Scientist: A phenylalanine shares a loop with two methionines on our target, a VOC domain-containing protein. The starting design is a helical minibinder of 65 residues.

Target: MINGISIHSIYVLDQDVALDFYVGKLGFVVTTDVDMGFMRWLTIATPGQPDREILLSLPGPPAISEDAAARVRELVTIGALGATILSTDDCRATYADLAAKGVEFTQEPEDQPYGIDCAFRDPFGNHIRMTQRTDEREVSDEDIARWAPDDSEGSDT

Starting binder: SNGPPMTEKEMKERLRELKEQFANGEIDFYGMIFGILDVFKVNPGDAKKISEKGQELYEELKDRQ

Computed backbone of the complex, before any changes:
Amino acid sequence: MINGISIHSIYVLDQDVALDFYVGKLGFVVTTDVDMGFMRWLTIATPGQPDREILLSLPGPPAISEDAAARVRELVTIGALGATILSTDDCRATYADLAAKGVEFTQEPEDQPYGIDCAFRDPFGNHIRMTQRTDEREVSDEDIARWAPDDSEGSDT
Amino acid sequence: SNGPPMTEKEMKERLRELKEQFANGEIDFYGMIFGILDVFKVNPGDAKKISEKGQELYEELKDRQ
Repeated sequence: MINGISIHSIYVLDQDVALDFYVGKLGFVVTTDVDMGFMRWLTIATPGQPDREILLSLPGPPAISEDAAARVRELVTIGALGATILSTDDCRATYADLAAKGVEFTQEPEDQPYGIDCAFRDPFGNHIRMTQRTDEREVSDEDIARWAPDDSEGSDT
Repeated sequence: SNGPPMTEKEMKERLRELKEQFANGEIDFYGMIFGILDVFKVNPGDAKKISEKGQELYEELKDRQ
């Protein structure tokens, strides 16, 4: 039985700039930092889950070709590689702390049926969403209707 | 550590083996990386030696592209 994701990768464009952001601002800690010469194996985690790691990876050979790496760098810049979704116990308090540290939010904290969330970009362009989940609330038929695509055929809101 | 530490000779031989396995297609890039990290974990505090061997491995590998 698969029992979790142990390491998830985020492509970054500068590993020291990434550490200033993820460790210095977001409060991650370094779990492994080994300079192999041809690459730097750099992982971080939250202090409470040291076994759930993020690999801060530079695109490049020999893992991928230089041509592929150039394409990946462009996609990072425009935020096209998907989002990393982080958990927090207090979205509004964490938002205030990160905003004071100069994090530029693309969505301020908003109430949702599933909890409170906000979103921002890392220094390279990767999308990050931060969610305070409410696991005690069941999804209702009203919630489903509110999320459904707009339907002009007689739908009441 | 949970086992006897590798000697420097054993470490060099294991790193050579990992390079050959990667070059022969027996393991992929991350298989080689995890092998290198495992050598480092068995011999804690020797990050500099691993970095030098890793650079040698990379230089040899790039000649195959």

Colleague: The structures and binding effects we discuss are all computed estimates, and only experiments could confirm them. Each replacement is made in the best binder so far, which we call the reference.

Scientist: The first trial is S51N, in helix 3. The starting binder has no reliable placement on the target, so S51 has no assignable contacts. What is the expected binding outcome?

Colleague: Probably unchanged binding, so the reference stays. The variant has no settled placement either, which leaves little to learn about this position.

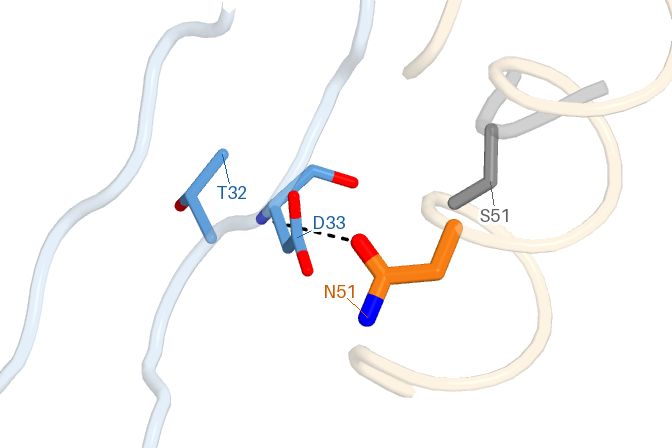
S51N near target T32 and D33, with the old binder laid onto the new pose, the old side chain gray, the new one orange and target residues blue. Only one of the repeated predictions is pictured each time, with dashes for its possible hydrogen bonds; some don't hold up in repeat predictions, and the text doesn't count them.

Scientist: G54L replaces a helix 3 glycine, likewise without assignable contacts. True or false: it changes binding very little.

Colleague: False; predicted binding improves greatly, and this becomes the reference. The binder now takes a definite position, with L54 against target M36 and F38. Leucine probably supplies a nonpolar surface that these loop residues can bury, and it may also steady the helix, since glycine is a poor helix former.

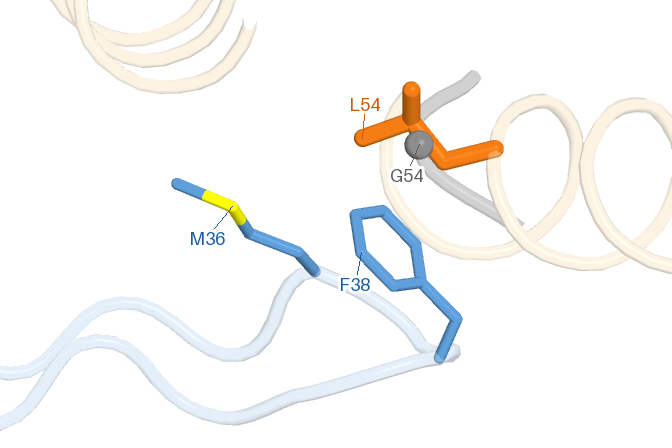
G54L with target M36 and F38.

Scientist: Binder M32, in helix 2, only grazes target F38 and P62. What does M32I do to the strength of the complex?

Colleague: It is predicted to weaken it sharply, and is dropped. No dependable arrangement of the complex remains. Such light contacts hardly explain that; perhaps isoleucine, which branches right beside the backbone, fits poorly in this part of the helix.

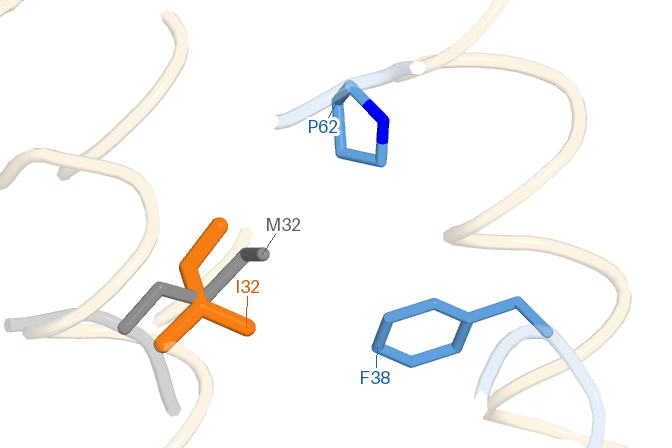
M32I with target F38 and P62.

Scientist: Y30, also in helix 2, rests on target W41. Does Y30F disrupt association?

Colleague: No, modelled association is about the same, and the reference keeps its tyrosine. F30 still meets target W41, which suggests that the hydroxyl is dispensable. Binder S51 also gains a hydrogen bond to the target's D35 backbone, with no evident benefit.

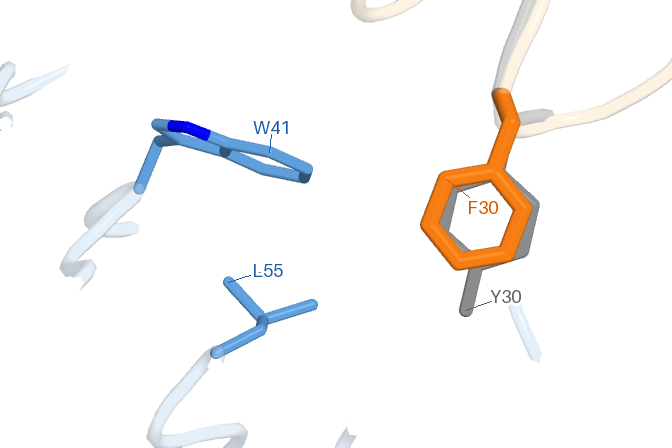
Y30F with target W41 and L55.

Scientist: L54E replaces the helix 3 leucine lying against target M36 and F38. What outcome is expected?

Colleague: Probably much diminished binding, so leucine stays. The binder no longer finds a clear position. The likely reason is that glutamate's charge is costly to bury against methionine and phenylalanine, which offer nothing to balance it.

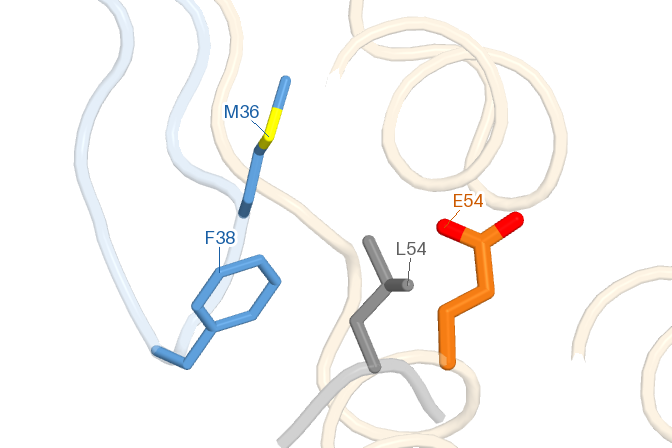
L54E with target M36 and F38, the variant laid onto the earlier design's pose.

Scientist: F29, in helix 2, touches target M39, P62 and A63. True or false: compared with the reference, F29W changes binding very little.

Colleague: False; computed binding deteriorates badly, and F29 is retained. Tryptophan keeps target P62 and A63 but trades M39 for F38, while binder S51 switches its hydrogen bond from the backbone of target G37 to that of D35. The larger ring may nudge the binder out of its fit.

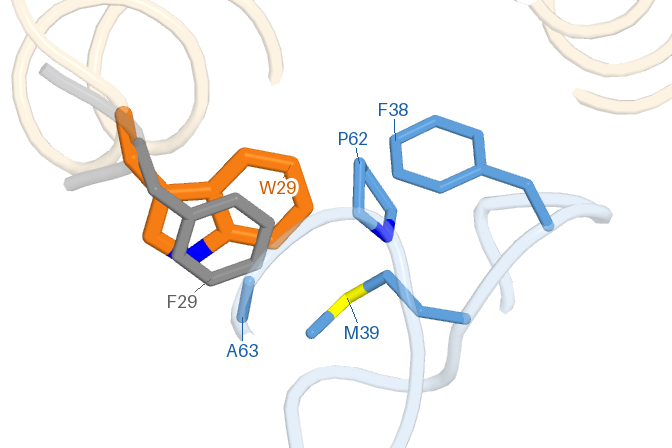
F29W with target F38, M39, P62 and A63.

Scientist: I33, in helix 2, contacts target M36, F38, M39 and W41. What does I33L do to the complex?

Colleague: It weakens it greatly in the prediction, and is set aside. Leucine reaches the same target residues. Elsewhere, binder F22 loses target P62, binder F29 gains target F38, and binder S51 bonds to the target's D35 backbone. These shifts don't clearly explain so large a loss, though the site may require isoleucine's particular shape.

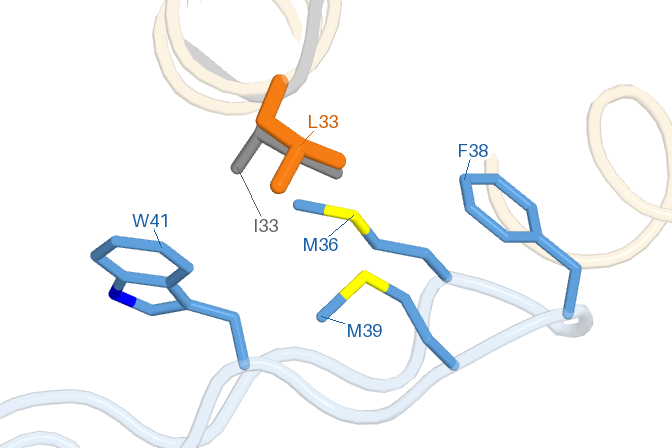
I33L with target M36, F38, M39 and W41.

Scientist: I33F puts a ring at that position, where isoleucine meets the target's loop and W41. Does it disrupt association?

Colleague: Yes, predicted association is severely disrupted, and I33 remains. The variant has no trustworthy placement. The ring may be too bulky, and together with the leucine trial this suggests that being hydrophobic is not enough here.

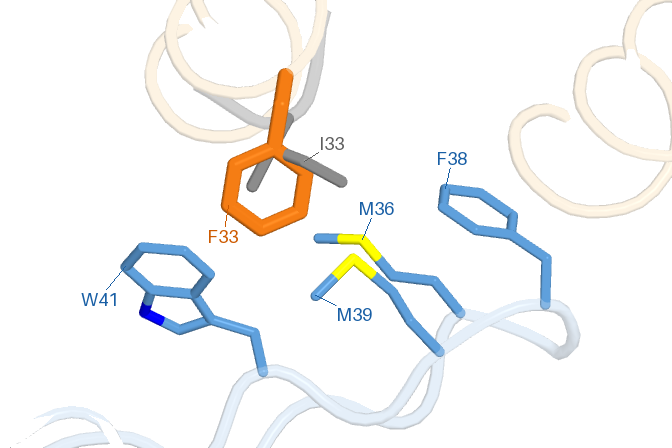
I33F with target M36, F38, M39 and W41.

Scientist: Further along helix 2, L37 lies against target V34, M36 and W41. What is the expected outcome of L37F?

Colleague: Probably diminished binding, so the reference stands. Phenylalanine keeps those partners and adds target T32. Binder F29 picks up target F38, and binder S51 exchanges target G37 for D35 as its backbone partner. Making room for the ring may cost more than its extra reach returns.

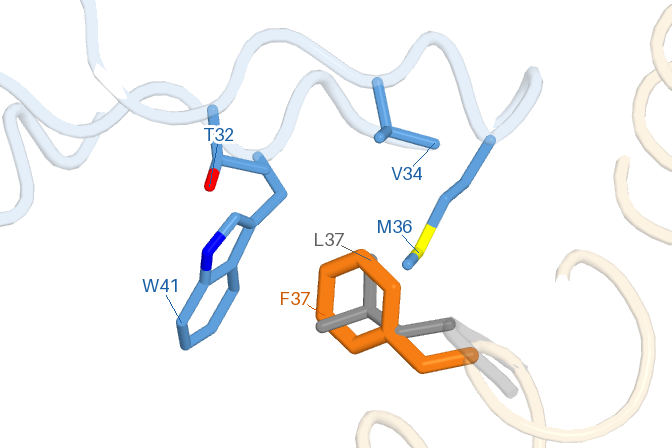
L37F with target T32, V34, M36 and W41.

Scientist: F40, in helix 2, covers target V34 and M36. True or false: F40K changes binding very little.

Colleague: False; predicted binding deteriorates steeply, and the replacement is discarded. The complex loses its defined arrangement. Lysine probably fails because it removes a broad nonpolar face and brings a charge to a greasy patch.

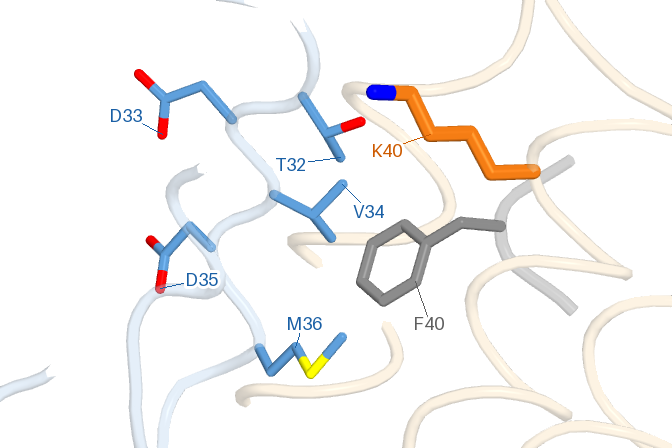
F40K with target T32, D33, V34, D35 and M36.

Scientist: M32F returns to the helix 2 methionine that brushes target F38 and P62. What does it do to the strength of the complex?

Colleague: Nothing notable is predicted, so the reference keeps M32. The new ring settles against target F38 without a clear gain. Since this bulky residue is tolerated, isoleucine's problem was more plausibly its branching than its size.

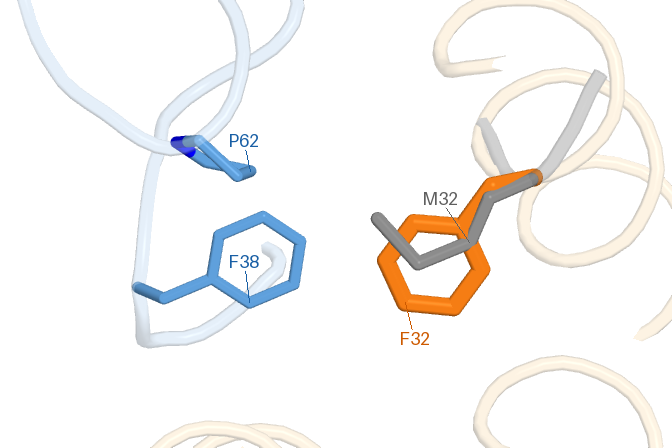
M32F with target F38 and P62.

Scientist: Q55, in helix 3, touches target G37 and hydrogen-bonds to the backbone of target F38. Does Q55I disrupt association?

Colleague: Yes, modelled association suffers greatly, and Q55 stays. Isoleucine still touches target G37, but its side chain cannot hydrogen-bond. Binder F40 loses target M36, binder Y58 loses target P62, and binder S51 moves its bond from target G37 to D35. Either the missing bond or a wider shift in fit could be responsible.

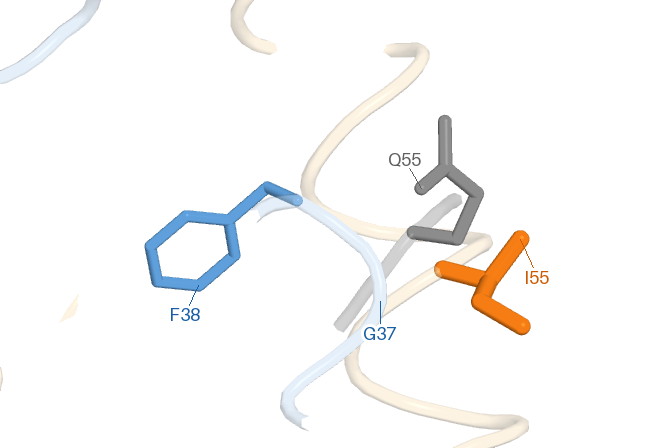
Q55I with target G37 and F38.

Scientist: K19, in helix 1, has no consistent contact with the target. What is the expected outcome of K19F?

Colleague: Probably improved binding, and the reference now carries K19F along with G54L. F19 reaches target F38, likely extending the nonpolar enclosure around that ring. Binder S51 also gains the bond to the target's D35 backbone, but that appears in neutral and weaker variants too, so it is a less convincing explanation.

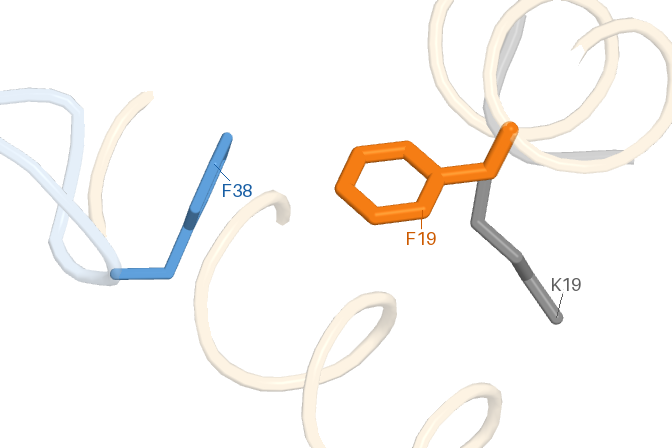
K19F with target F38.

Scientist: L54W enlarges the helix 3 residue that sits on target M36 and F38. True or false: compared with the new reference, binding changes very little.

Colleague: False; computed binding deteriorates greatly, so L54 is kept. Tryptophan touches the same pair, and binder F34 gains target W41, but binder F19 loses target F38. The large ring may crowd the space around the loop, where leucine seems to provide enough bulk without excess.

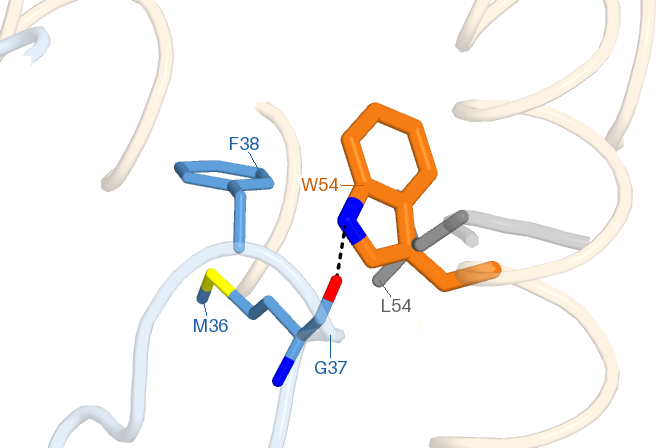
L54W with target M36, G37 and F38, the old binder laid onto the new pose.

Scientist: L37A shortens the helix 2 leucine that meets target V34, M36 and W41. What does that do to the complex?

Colleague: It is expected to weaken it drastically, and is not carried forward. The binder has no reliable placement. Alanine probably leaves a gap over these residues; given the phenylalanine trial, a medium size seems to fit best.

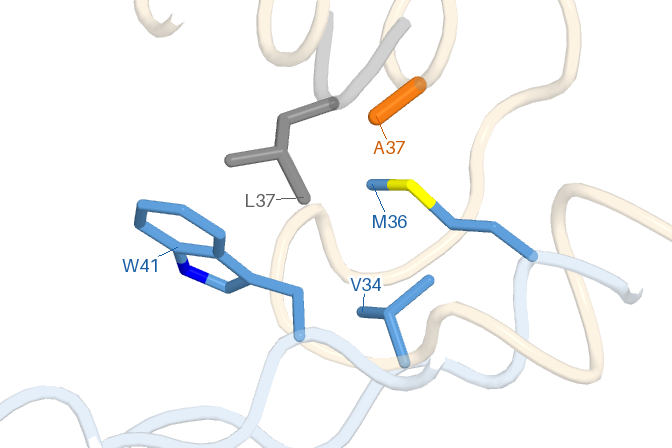
L37A with target V34, M36 and W41, the variant laid onto the earlier design's pose.

Scientist: In the current reference, Q55 of helix 3 leans on target F38 and bonds to its backbone. Does Q55K disrupt association?

Colleague: No, predicted association is essentially unaffected, and the reference is unchanged. Lysine touches target G37 and lacks the hydrogen bond, so losing that bond is unlikely to explain Q55I by itself. Although the two trials have different references, they suggest that a long, flexible, polar side chain fits better than a branched, nonpolar one.

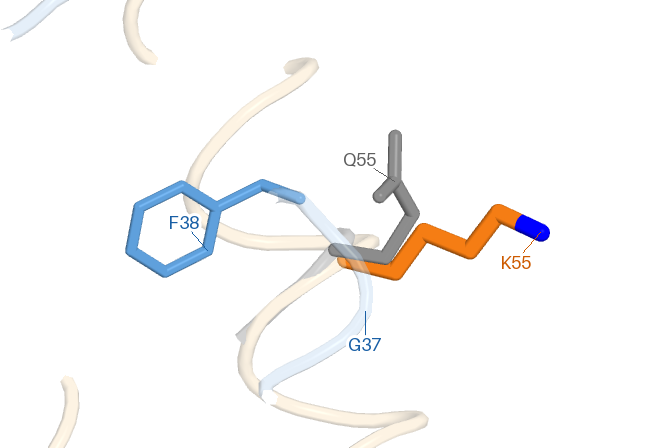
Q55K with target G37 and F38.

Scientist: K53E reverses a charge in helix 3, at a position with no lasting target contact. What outcome is expected?

Colleague: Probably unchanged binding, so K53 stays. Glutamate doesn't engage the target either, which is presumably why the sign of the charge matters little.

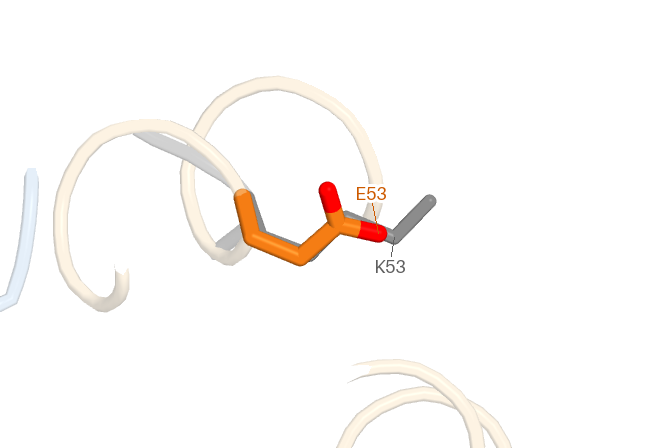
K53E, with no target residue close enough to be drawn.

Scientist: V42, in helix 2, also makes no regular contact with the target. True or false: V42R changes binding very little.

Colleague: True, according to the prediction, and the reference keeps valine. Arginine gains no stable partner on the target, and its charge can probably remain in water.

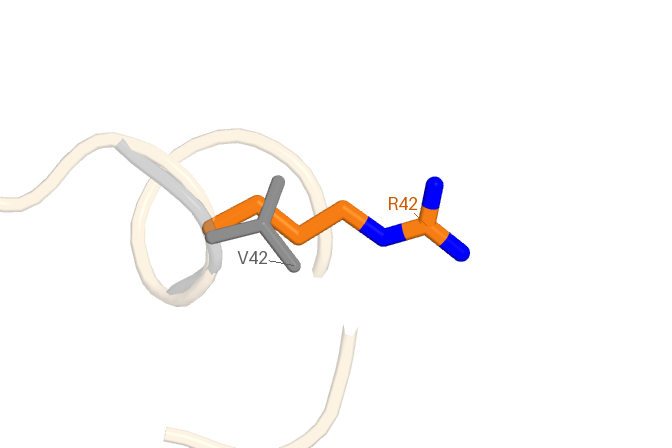
V42R, with no target residue near enough to be shown.

Scientist: F29R replaces the helix 2 ring that rests on target M39, P62 and A63. What does it do to the strength of the complex?

Colleague: It is predicted to weaken it greatly, so F29 stays. Arginine retains only target A63. Binder I33 loses target M36, binder F34 moves from target I7 to W41, and binder S51 loses its bond to target G37. With tryptophan also disfavored, this spot seems to want a nonpolar side chain of phenylalanine's size.

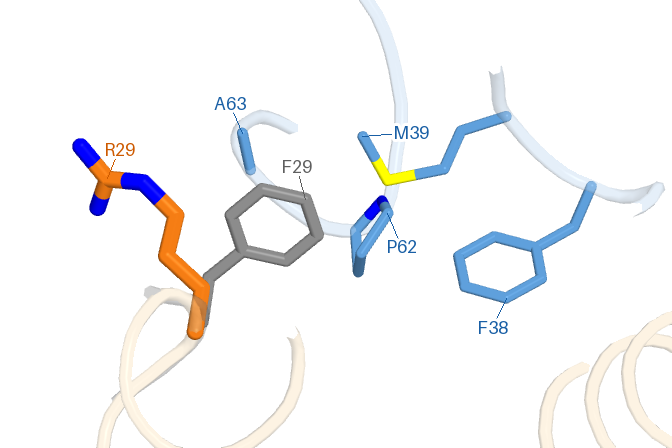
F29R with target F38, M39, P62 and A63.

Scientist: Which design is best overall?

Colleague: The one carrying G54L and K19F. Its predicted binding is far better than that of the start, and its interface is modelled with confidence.

Final binder: SNGPPMTEKEMKERLRELFEQFANGEIDFYGMIFGILDVFKVNPGDAKKISEKLQELYEELKDRQ

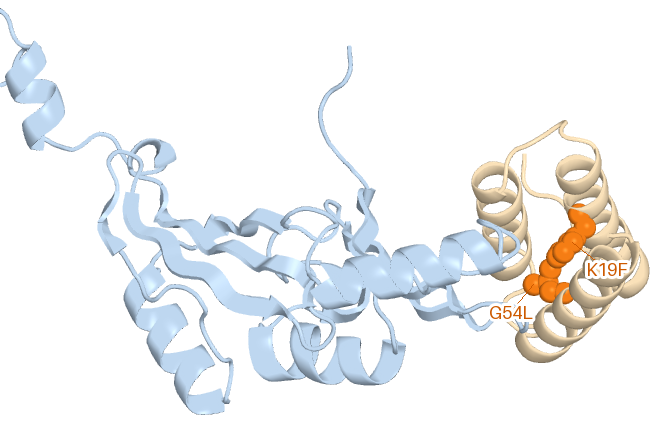
The whole final complex, with the target pale blue, the binder pale orange and the side chains introduced by K19F and G54L as orange spheres.

Scientist: What does this target want from a binder?

Colleague: The predictions favor a closely fitted nonpolar surface around the target's M36, F38 and M39, extending to V34 and W41 in its strands and P62 and A63 in another loop. On the binder, leucine at 54 gives the large gain, and phenylalanine at 19 adds to it. Helix 2 carries much of the rest, with phenylalanine preferred at 29 and 40, isoleucine at 33 and leucine at 37. Either tyrosine or phenylalanine serves at 30.

Binder S51 and Q55 hydrogen-bond to the target's backbone in and beside the F38 loop, although lysine is tolerated at 55. Binder F22, F34, I36 and Y58 also make contact, but no trial tests them.

The predictions argue against charges at binder positions 29, 40 and 54, very small residues at 37 and 54, larger rings at 29, 33, 37 and 54, and isoleucine at 32 or 55. Charge changes at 42 and 53, which lack steady target contact, make little difference. Within the nonpolar patch, the favored side chains match the target in shape as well as chemistry, so closely that even leucine for isoleucine at 33 is best avoided.